How does an antibody grip a surface that mixes oily and charged side chains? The site here, on an RNA-binding protein from Bacteroidota, is mostly helical, with alanines, a leucine, a methionine and tyrosines set among lysines and acidic residues. A binder has to cover the nonpolar parts without stranding charges away from water.

The target sequence: MKNTNRSFDAKSLKNILKSFVSQRSLQKGMTNVRVCNAWKDVMGENVFKYTTQIRFSRKTLFIGIKSAALGMELSYKTDIIIKKMNTHLNGDYVNKIIIR

The starting antibody Fv: VH: DVQLQESGPSLVKPSQTLSLTCSVTGDSISSRSWSWIRKFPGNRLEYMGFVSYKGKPHYNPSLKSRISITRDTSKNQYYLDLNSVTTEDTATYYCANILLDYWGQGTLVTVSA VL: DIVLTQSPATLSVTPGNSVSLSCRASQSISTVLHWYQQKSHESPRLLIKYASDRMSGIPSRFSGSGSGTDFTLSINSVETEDFGMYFCQQAYTMHLTFGGGTKLEIK

Co-folded model of the target and the binder:
């Protein structure tokens, strides 16, 4: 029980720390935050877990992926992913995705 | 659930073309990229290459002059052609997705005179 | 090419004992190293992805560790069903490569 609570608390603390970092991002633009969060929501936990970078600038989403094989698979699907993300965001926010 | 099944000849003569088919069920081949892998006698595995979900191939440089990976989306199949085979090409051939978490059962191809 | 060197080539173990299998990469591959089990007359089965992430349905006695160039697959309390070949595989580059394998056999 104590270890389970500590694991649960550690996960909650990690999310709180990300929120503090995201507060500065929120002050820069709510649209940027919405787009970066949509990556997780659209692609799911299995892709998000191996995403090393999410950065959005001037309608271009920059994604780092840990595995070259996964990155290559995703890079061939960027048109589909853009469509899904813009549907999720209810608007034409993303024009291009670059997978590194 | 995605399933892959290799088919083709089990015996090929030297200098001929080895041709295999992978039949995919449970998913459209247009939704993923698909690979060929082979296992030699002595348990050495070699990644041969893949065809992307848009049909663009990518090959292991060591095989680049002899290999072709193609697909037929209407049959939900993709193919391996390996030209100018020798006895060194004797192996069990597997189809798999590019992430290598779905594999066919494998087919042994013997190259012998 | 990124060369993966597995050691030992053969590992004899009595069921119930624990073992560690080594995979060493010729250059850093971060944590992009996967482990497969292949039993006789079967296709490879993915056990561990990204050095330490156990696949769903894989018993907890299997664990992986490492980063960079040195990676380990550990099997605690080996069971008779665990005997077979074990391969490491890197996906850090698109030229995917496999280790030479470790045969786990009954002592």
């Amino acid at each position: 029980m104590k270890n389970t609570n500590r694991s649960f608390d550690a996960k909650s603390l990690k999310n709180i720390l990300k929120s503090f970092v995201s507060q500065r991002s929120l002050q820069k633009g709510m649209t940027n935050v919405r787009v970066c969060n949509a990556w997780k929501d659209v692609m799911g936990e299995n892709v998000f877990k191996y995403t090393t970078q999410i950065r959005f600038s001037r309608k271009t989403l920059f994604i780092g992926i840990k595995s070259a094989a996964l990155g290559m698979e995703l890079s061939y699907k960027t048109d589909i992913i853009i469509k899904k993300m813009n549907t999720h965001l209810n608007g034409d926010y993303v024009n291009k995705i670059i997978i590194r | 659930d995605v399933q892959l099944q290799e088919s083709g000849p089990s015996l090929v003569k030297p200098s001929q073309t080895l041709s295999l088919t992978c039949s995919v069920t449970g998913d459209s081949i247009s939704s993923r990229s698909w690979s060929w892998i082979r296992k030699f006698p002595g348990n050495r595995l070699e990644y041969m290459g893949f065809v992307s979900y848009k049909g663009k191939p990518h090959y292991n440089p060591s095989l680049k002059s002899r290999i072709s990976i193609t697909r037929d989306t209407s049959k939900n199949q993709y193919y391996l052609d390996l030209n100018s085979v020798t006895t060194e090409d004797t192996a069990t051939y597997y189809c798999a997705n590019i992430l290598l978490d779905y594999w066919g059962q494998g087919t042994l191809v013997t190259v012998s005179a | 090419d990124i060369v993966l060197t597995q050691s030992p080539a053969t590992l004899s173990v009595t069921p119930g004992n624990s073992v560690s299998l080594s995979c060493r990469a010729s250059q850093s591959i971060s944590t992009v190293l996967h482990w497969y089990q292949q039993k006789s007359h079967e296709s490879p089965r993915l056990l561990i992805k990204y050095a330490s992430d156990r696949m769903s349905g894989i018993p907890s006695r299997f664990s992986g560790s490492g980063s960079g160039t040195d990676f380990t697959l550990s099997i605690n309390s080996v069971e008779t069903e665990d005997f077979g070949m074990y391969f490491c595989q890197q996906a850090y580059t698109m030229h995917l490569t496999f280790g030479g394998g470790t045969k786990l056999e009954i002592k």

Residues are numbered sequentially along each chain. All structures and binding effects described here are computed, not measured.

## Heavy-chain positions 33 and 98

What do the heavy-chain substitutions Ser33→Lys/Ile98→Asp do? Ser33 hydrogen-bonds to the target's Glu73 through both backbone and side chain, and Ile98 rests against the same glutamate.

The variant scores below the starting design, and the model cannot place it reliably. Lysine may be too long for serine's spot, or aspartate may repel Glu73, but their effects cannot be separated.

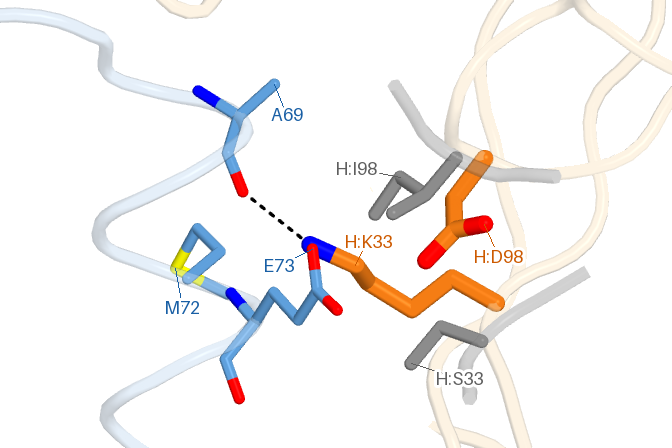
Heavy-chain Ser33→Lys/Ile98→Asp near the target's Ala69, Met72 and Glu73, with old side chains gray, new ones orange and target residues blue. In every panel, a dashed line is a polar contact in that particular model; only those that persist from model to model count as bonds in the text.

## An isomer in CDR-H3

Does heavy-chain Ile98→Leu matter, when it only moves a branch on the side chain touching the target's Glu73?

The modelled interaction gets stronger, making this the running best. Leu98 keeps Glu73 and also reaches the target's Ala69 and Met72. Branching farther from the backbone probably suits this nonpolar patch.

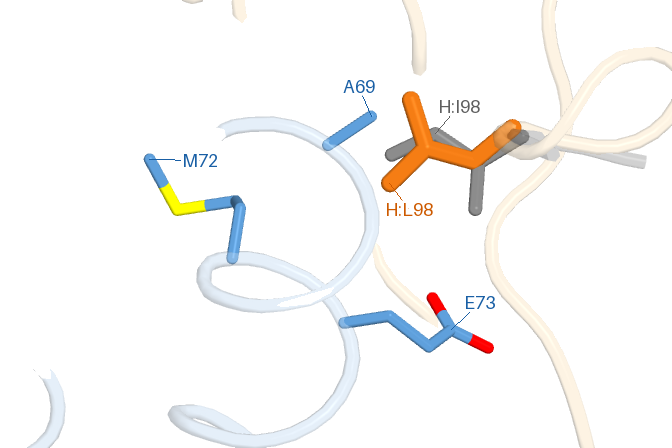
Heavy-chain Ile98→Leu beside the target's Ala69, Met72 and Glu73.

## Threonine in CDR-L2

What follows from light-chain Tyr50→Thr? The tyrosine lies against the target's own Tyr50, along with its Lys66 and Ser67.

The calculation strongly disfavors the change and finds no dependable binding arrangement. Threonine keeps a hydroxyl but is probably too short to cover what the ring covers.

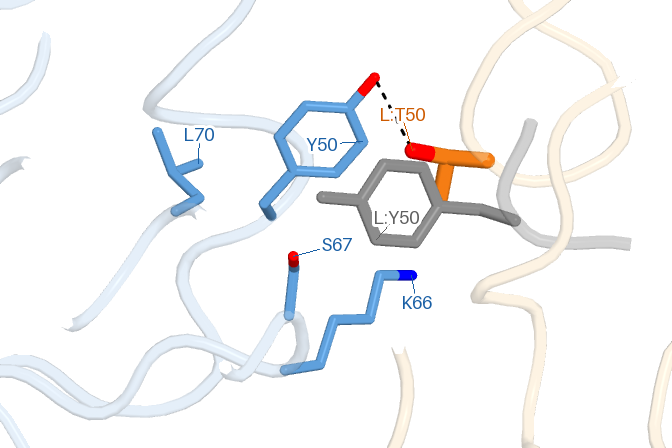
Light-chain Tyr50→Thr with the target's Tyr50, Lys66, Ser67 and Leu70.

## Acids on the light chain

How does light-chain Thr31→Asp/Asp53→Glu fare? Thr31 hydrogen-bonds to the target's Lys66, while Asp53 forms a salt bridge with the target's Lys49 and a hydrogen bond with its Tyr50.

The pair is predicted to strengthen binding and joins Leu98 in the running best. Asp31 now touches Lys66 and forms a salt bridge with it. Glu53 keeps the old bonds and also leans on the target's Tyr50, which light-chain Lys49 stops touching. Either the added charge pairing or the longer reach could be responsible.

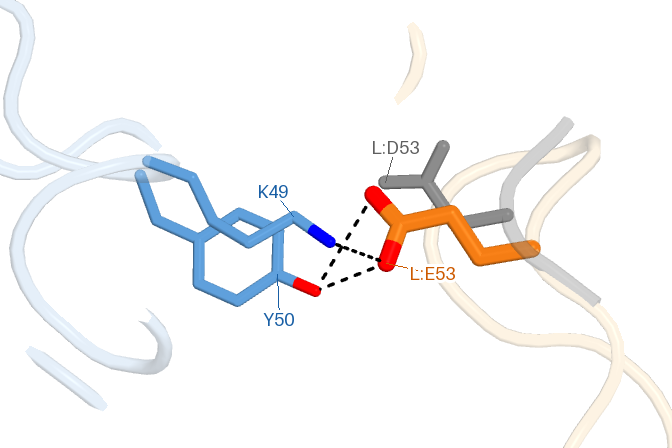
Light-chain Asp53→Glu facing the target's Lys49 and Tyr50.

## A substitution on each chain

What about heavy-chain Arg32→Gln/light-chain Ala91→Tyr? Arg32 only grazes the target's Glu73 and Lys77, and Ala91 makes a backbone-to-backbone hydrogen bond with the target's Ala68.

This variant scores far below the running best, with no trustworthy pose. A ring could crowd the closely approaching backbones, though losing the arginine may also contribute.

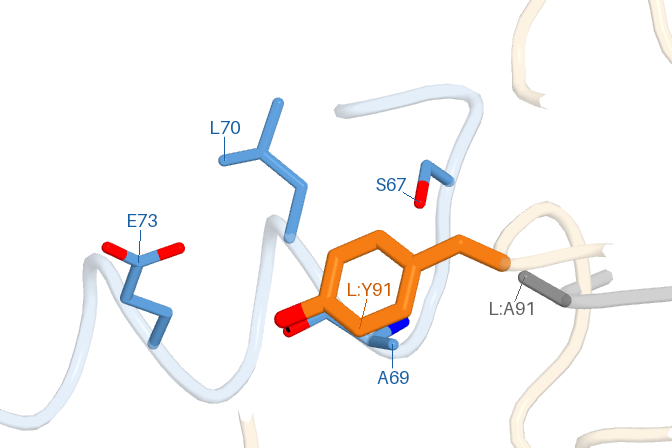
Light-chain Ala91→Tyr near the target's Ser67, Ala69, Leu70 and Glu73.

## Leucine in CDR-L2

Is the charge needed at light-chain position 53? Glu53→Leu replaces the residue that pairs with the target's Lys49 and both touches and hydrogen-bonds to its Tyr50.

By the model, the variant is much less likely to bind, and its placement is uncertain. Leucine can form neither the salt bridge nor the hydrogen bond, which suggests that the polar chemistry matters.

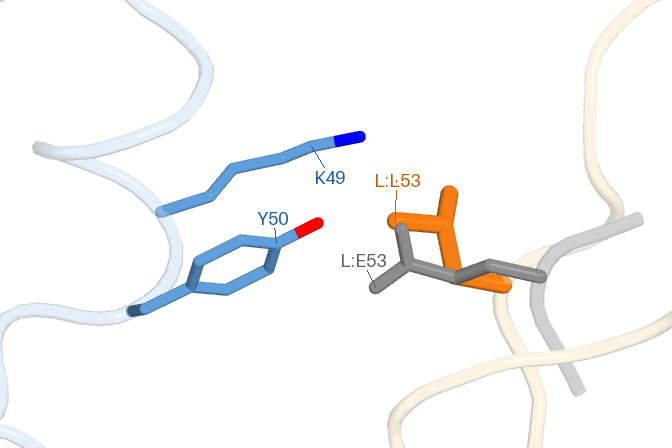
Light-chain Glu53→Leu beside the target's Lys49 and Tyr50.

## Tryptophan in CDR-H3

How does the site respond to heavy-chain Leu98→Trp? In the running best, the leucine sits against the target's Met72 and Glu73.

The modelled interaction gets much weaker, and no convincing complex emerges. A space that accommodates isoleucine or leucine probably lacks room for a rigid double ring.

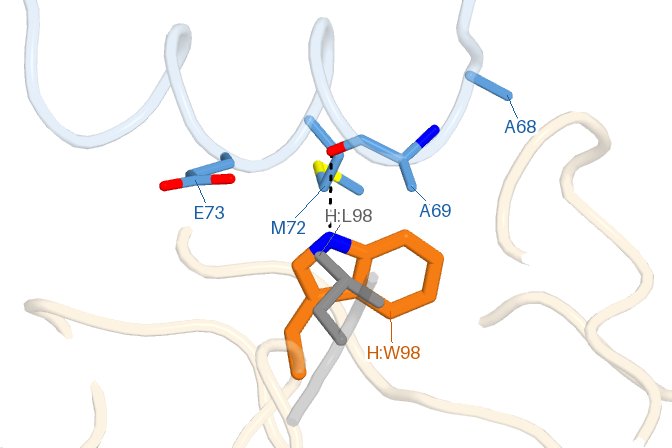
Heavy-chain Leu98→Trp with the target's Ala68, Ala69, Met72 and Glu73.

## Isoleucine in CDR-L3

What does light-chain Ala91→Ile do on its own? The alanine's link to the target is its backbone hydrogen bond with Ala68.

It is predicted to weaken binding greatly, leaving the pose unresolved. Isoleucine has the same backbone groups, so bulk is the likely problem, a reading that also fits the earlier tyrosine variant.

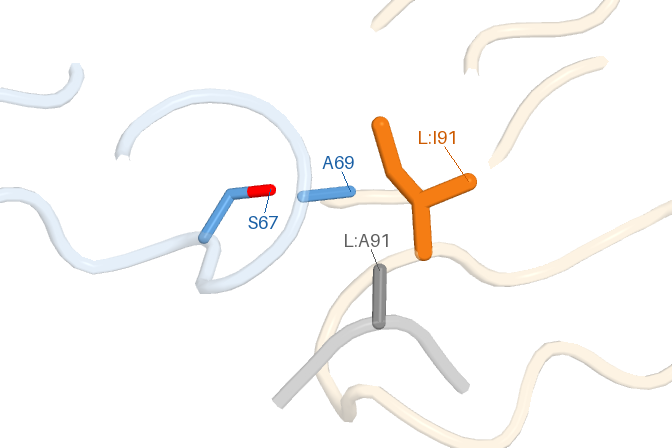
Light-chain Ala91→Ile near the target's Ser67 and Ala69.

## Two phenylalanines

Where does light-chain Val32→Phe/Tyr92→Phe lead? Val32 nestles against the target's Lys66 and Ser67, while Tyr92 brushes its Lys66 and Ala68.

The result falls far below the running best, without a reliable docking position. Enlarging the valine could cause a clash, but the loss of tyrosine's hydroxyl cannot be ruled out as a cause.

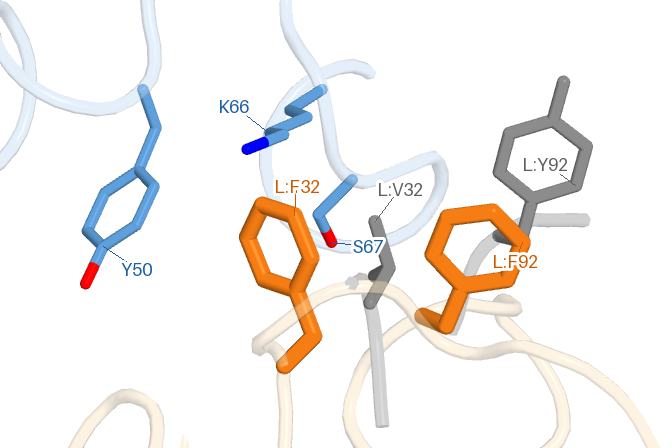
Light-chain Val32→Phe/Tyr92→Phe around the target's Tyr50, Lys66 and Ser67.

## Tryptophan in CDR-H1

What happens with heavy-chain Arg32→Trp, given the arginine's faint contact with the target's Glu73 and Lys77?

The calculation heavily disfavors it and settles on no clear pose. Those faint contacts do not explain the result. Arginine may support the loop's shape or provide useful charge, a role glutamine could also have disturbed.

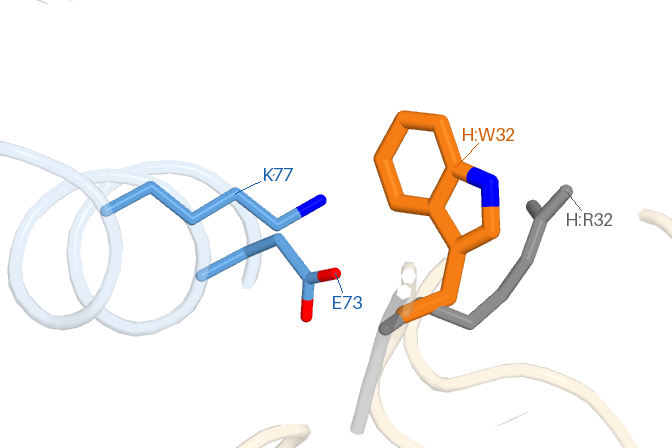
Heavy-chain Arg32→Trp near the target's Glu73 and Lys77.

## Serine in CDR-H2

What is the effect of heavy-chain Tyr53→Ser? The tyrosine hydrogen-bonds to the backbone of the target's Tyr76 and presses against Tyr76, Lys77 and Ile80.

The variant scores far above the running best and takes its place. Ser53 only skims the target's Glu73, Tyr76 and Lys77, while heavy-chain His58 gains contact with the target's Met72. The contacts alone hardly account for so large a gain; perhaps removing the ring lets the loop settle better against the helix.

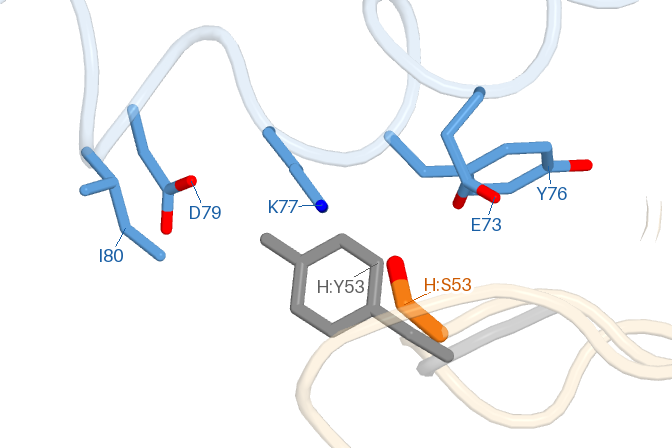
Heavy-chain Tyr53→Ser with the target's Glu73, Tyr76, Lys77, Asp79 and Ile80.

## Position 50 on both chains

What comes of heavy-chain Phe50→Pro/light-chain Tyr50→Met? The phenylalanine touches the target's Met72, and the tyrosine covers its Tyr50, Lys66 and Ser67.

Binding is predicted to weaken sharply. Pro50 still touches Met72, but Met50 loses Ser67. Heavy-chain Lys54 also loses its salt bridge to the target's Asp79, and heavy-chain His58 its packing with the target's Tyr76. Proline may distort CDR-H2, and methionine may be a poor stand-in for a ring; neither is tested alone.

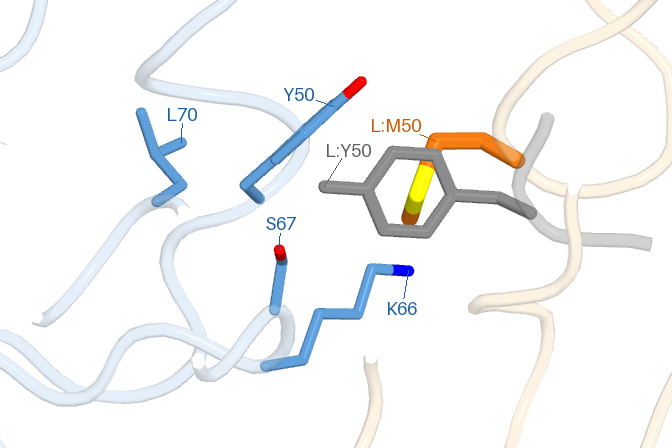
Light-chain Tyr50→Met beside the target's Tyr50, Lys66, Ser67 and Leu70.

## Tryptophan in CDR-L2

How does light-chain Glu53→Trp compare, putting a broad ring where the acid bonds to the target's Lys49 and Tyr50?

The modelled interaction is far weaker. Trp53 lies against the target's Asn46, Lys49 and Tyr50, but the salt bridge and hydrogen bond are gone. Nearby, light-chain Ser30 replaces light-chain Tyr50 against the target's Lys66, and light-chain Asp31 gains contact and a hydrogen bond with the target's Tyr50. As with leucine, nonpolar surface apparently cannot replace the acid.

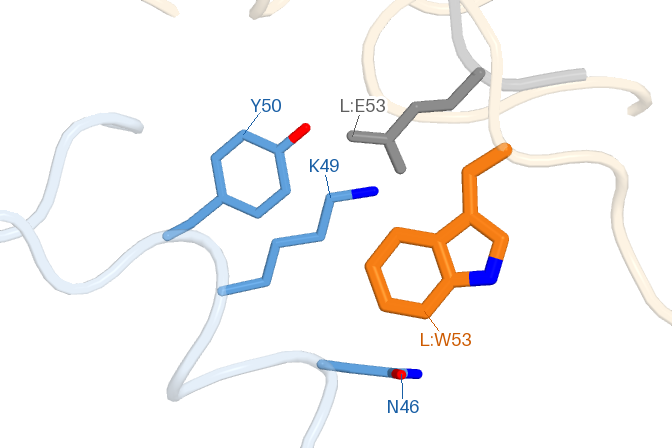
Light-chain Glu53→Trp with the target's Asn46, Lys49 and Tyr50.

## Lysine in CDR-H1

What does heavy-chain Ser31→Lys change? The serine hydrogen-bonds through its backbone to the target's Lys77.

The variant scores about level with the running best and is not carried forward. Lys31 keeps the backbone bond, and its side chain probably points into solvent.

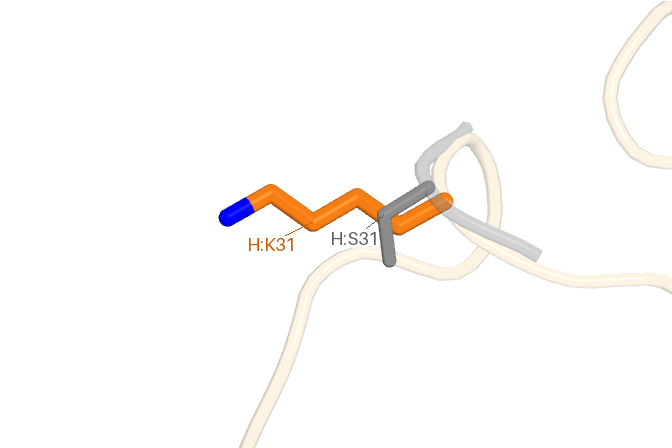
Heavy-chain Ser31→Lys, with no target residue close enough to draw.

## Phenylalanine in CDR-H2

What does heavy-chain Ser52→Phe bring to a position already touching the target's Tyr76?

The model makes this variant far less likely to bind and gives it no credible pose. Aromatic rings can stack, but if serine already fills the gap, phenylalanine would push the surfaces apart.

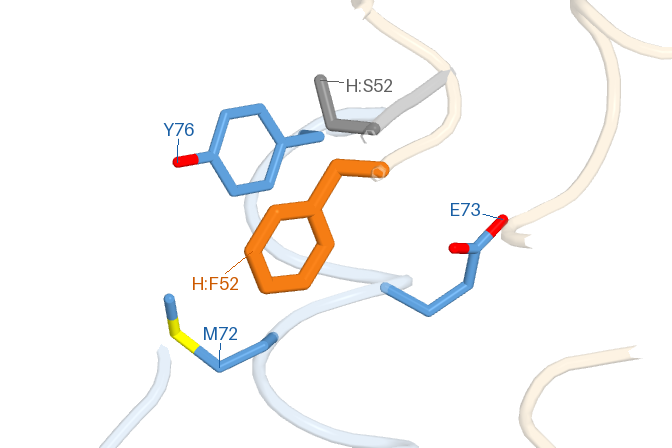
Heavy-chain Ser52→Phe near the target's Met72, Glu73 and Tyr76.

## Aspartate in CDR-H3

How does heavy-chain Leu99→Asp play out, where leucine meets the target's Ala69 and Leu70?

The calculation disfavors it. Asp99 holds no consistent contact with the target, probably because this nonpolar patch offers a charged group nothing in exchange for leaving water.

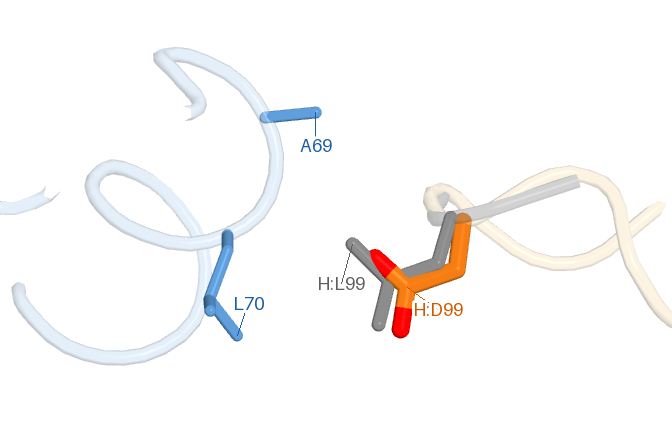
Heavy-chain Leu99→Asp beside the target's Ala69 and Leu70.

## What the predictions favor

The best design carries heavy-chain Tyr53→Ser/Ile98→Leu and light-chain Thr31→Asp/Asp53→Glu. It scores far above the start, and its interface is modelled with confidence.

Its sequence: VH: DVQLQESGPSLVKPSQTLSLTCSVTGDSISSRSWSWIRKFPGNRLEYMGFVSSKGKPHYNPSLKSRISITRDTSKNQYYLDLNSVTTEDTATYYCANLLLDYWGQGTLVTVSA VL: DIVLTQSPATLSVTPGNSVSLSCRASQSISDVLHWYQQKSHESPRLLIKYASERMSGIPSRFSGSGSGTDFTLSINSVETEDFGMYFCQQAYTMHLTFGGGTKLEIK

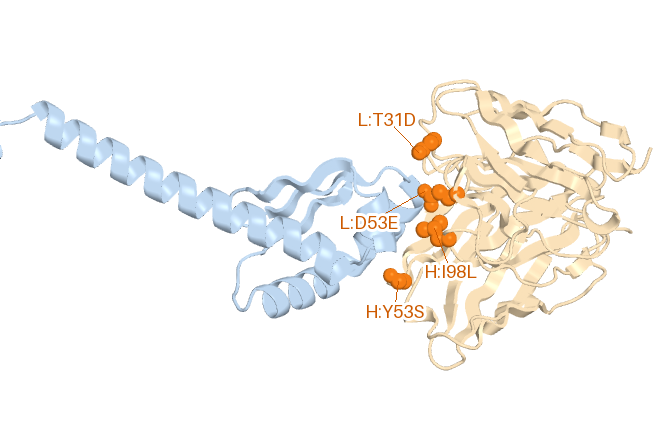
The final complex, with the target pale blue, the binder pale orange and side chains that differ from the start as orange spheres.

On the target's nonpolar patch of Ala69, Leu70 and Met72, the predictions favor leucines at heavy-chain positions 98 and 99. Heavy-chain Phe50 and light-chain Met94 also cover Met72, and heavy-chain Ser33 hydrogen-bonds to the neighboring target Glu73.

Opposite the target's Lys49 and Lys66, they favor acids, most clearly at light-chain position 53 and, with less direct evidence, at 31. Light-chain Tyr50 supplies a ring against the target's Tyr50, with light-chain Val32 alongside.

Small side chains are preferred at light-chain position 91, where the backbones meet, and at heavy-chain positions 52 and 53. There, heavy-chain Lys54, Lys56 and His58 gather around the target's Tyr76, with Lys54 also pairing with its Asp79.

The changes to avoid, by the model, are extra bulk at these close approaches or at heavy-chain position 98, charge on the nonpolar patch, and loss of the light-chain acid at 53 or ring at 50. Heavy-chain Arg32 is also best kept, however little of the target it touches.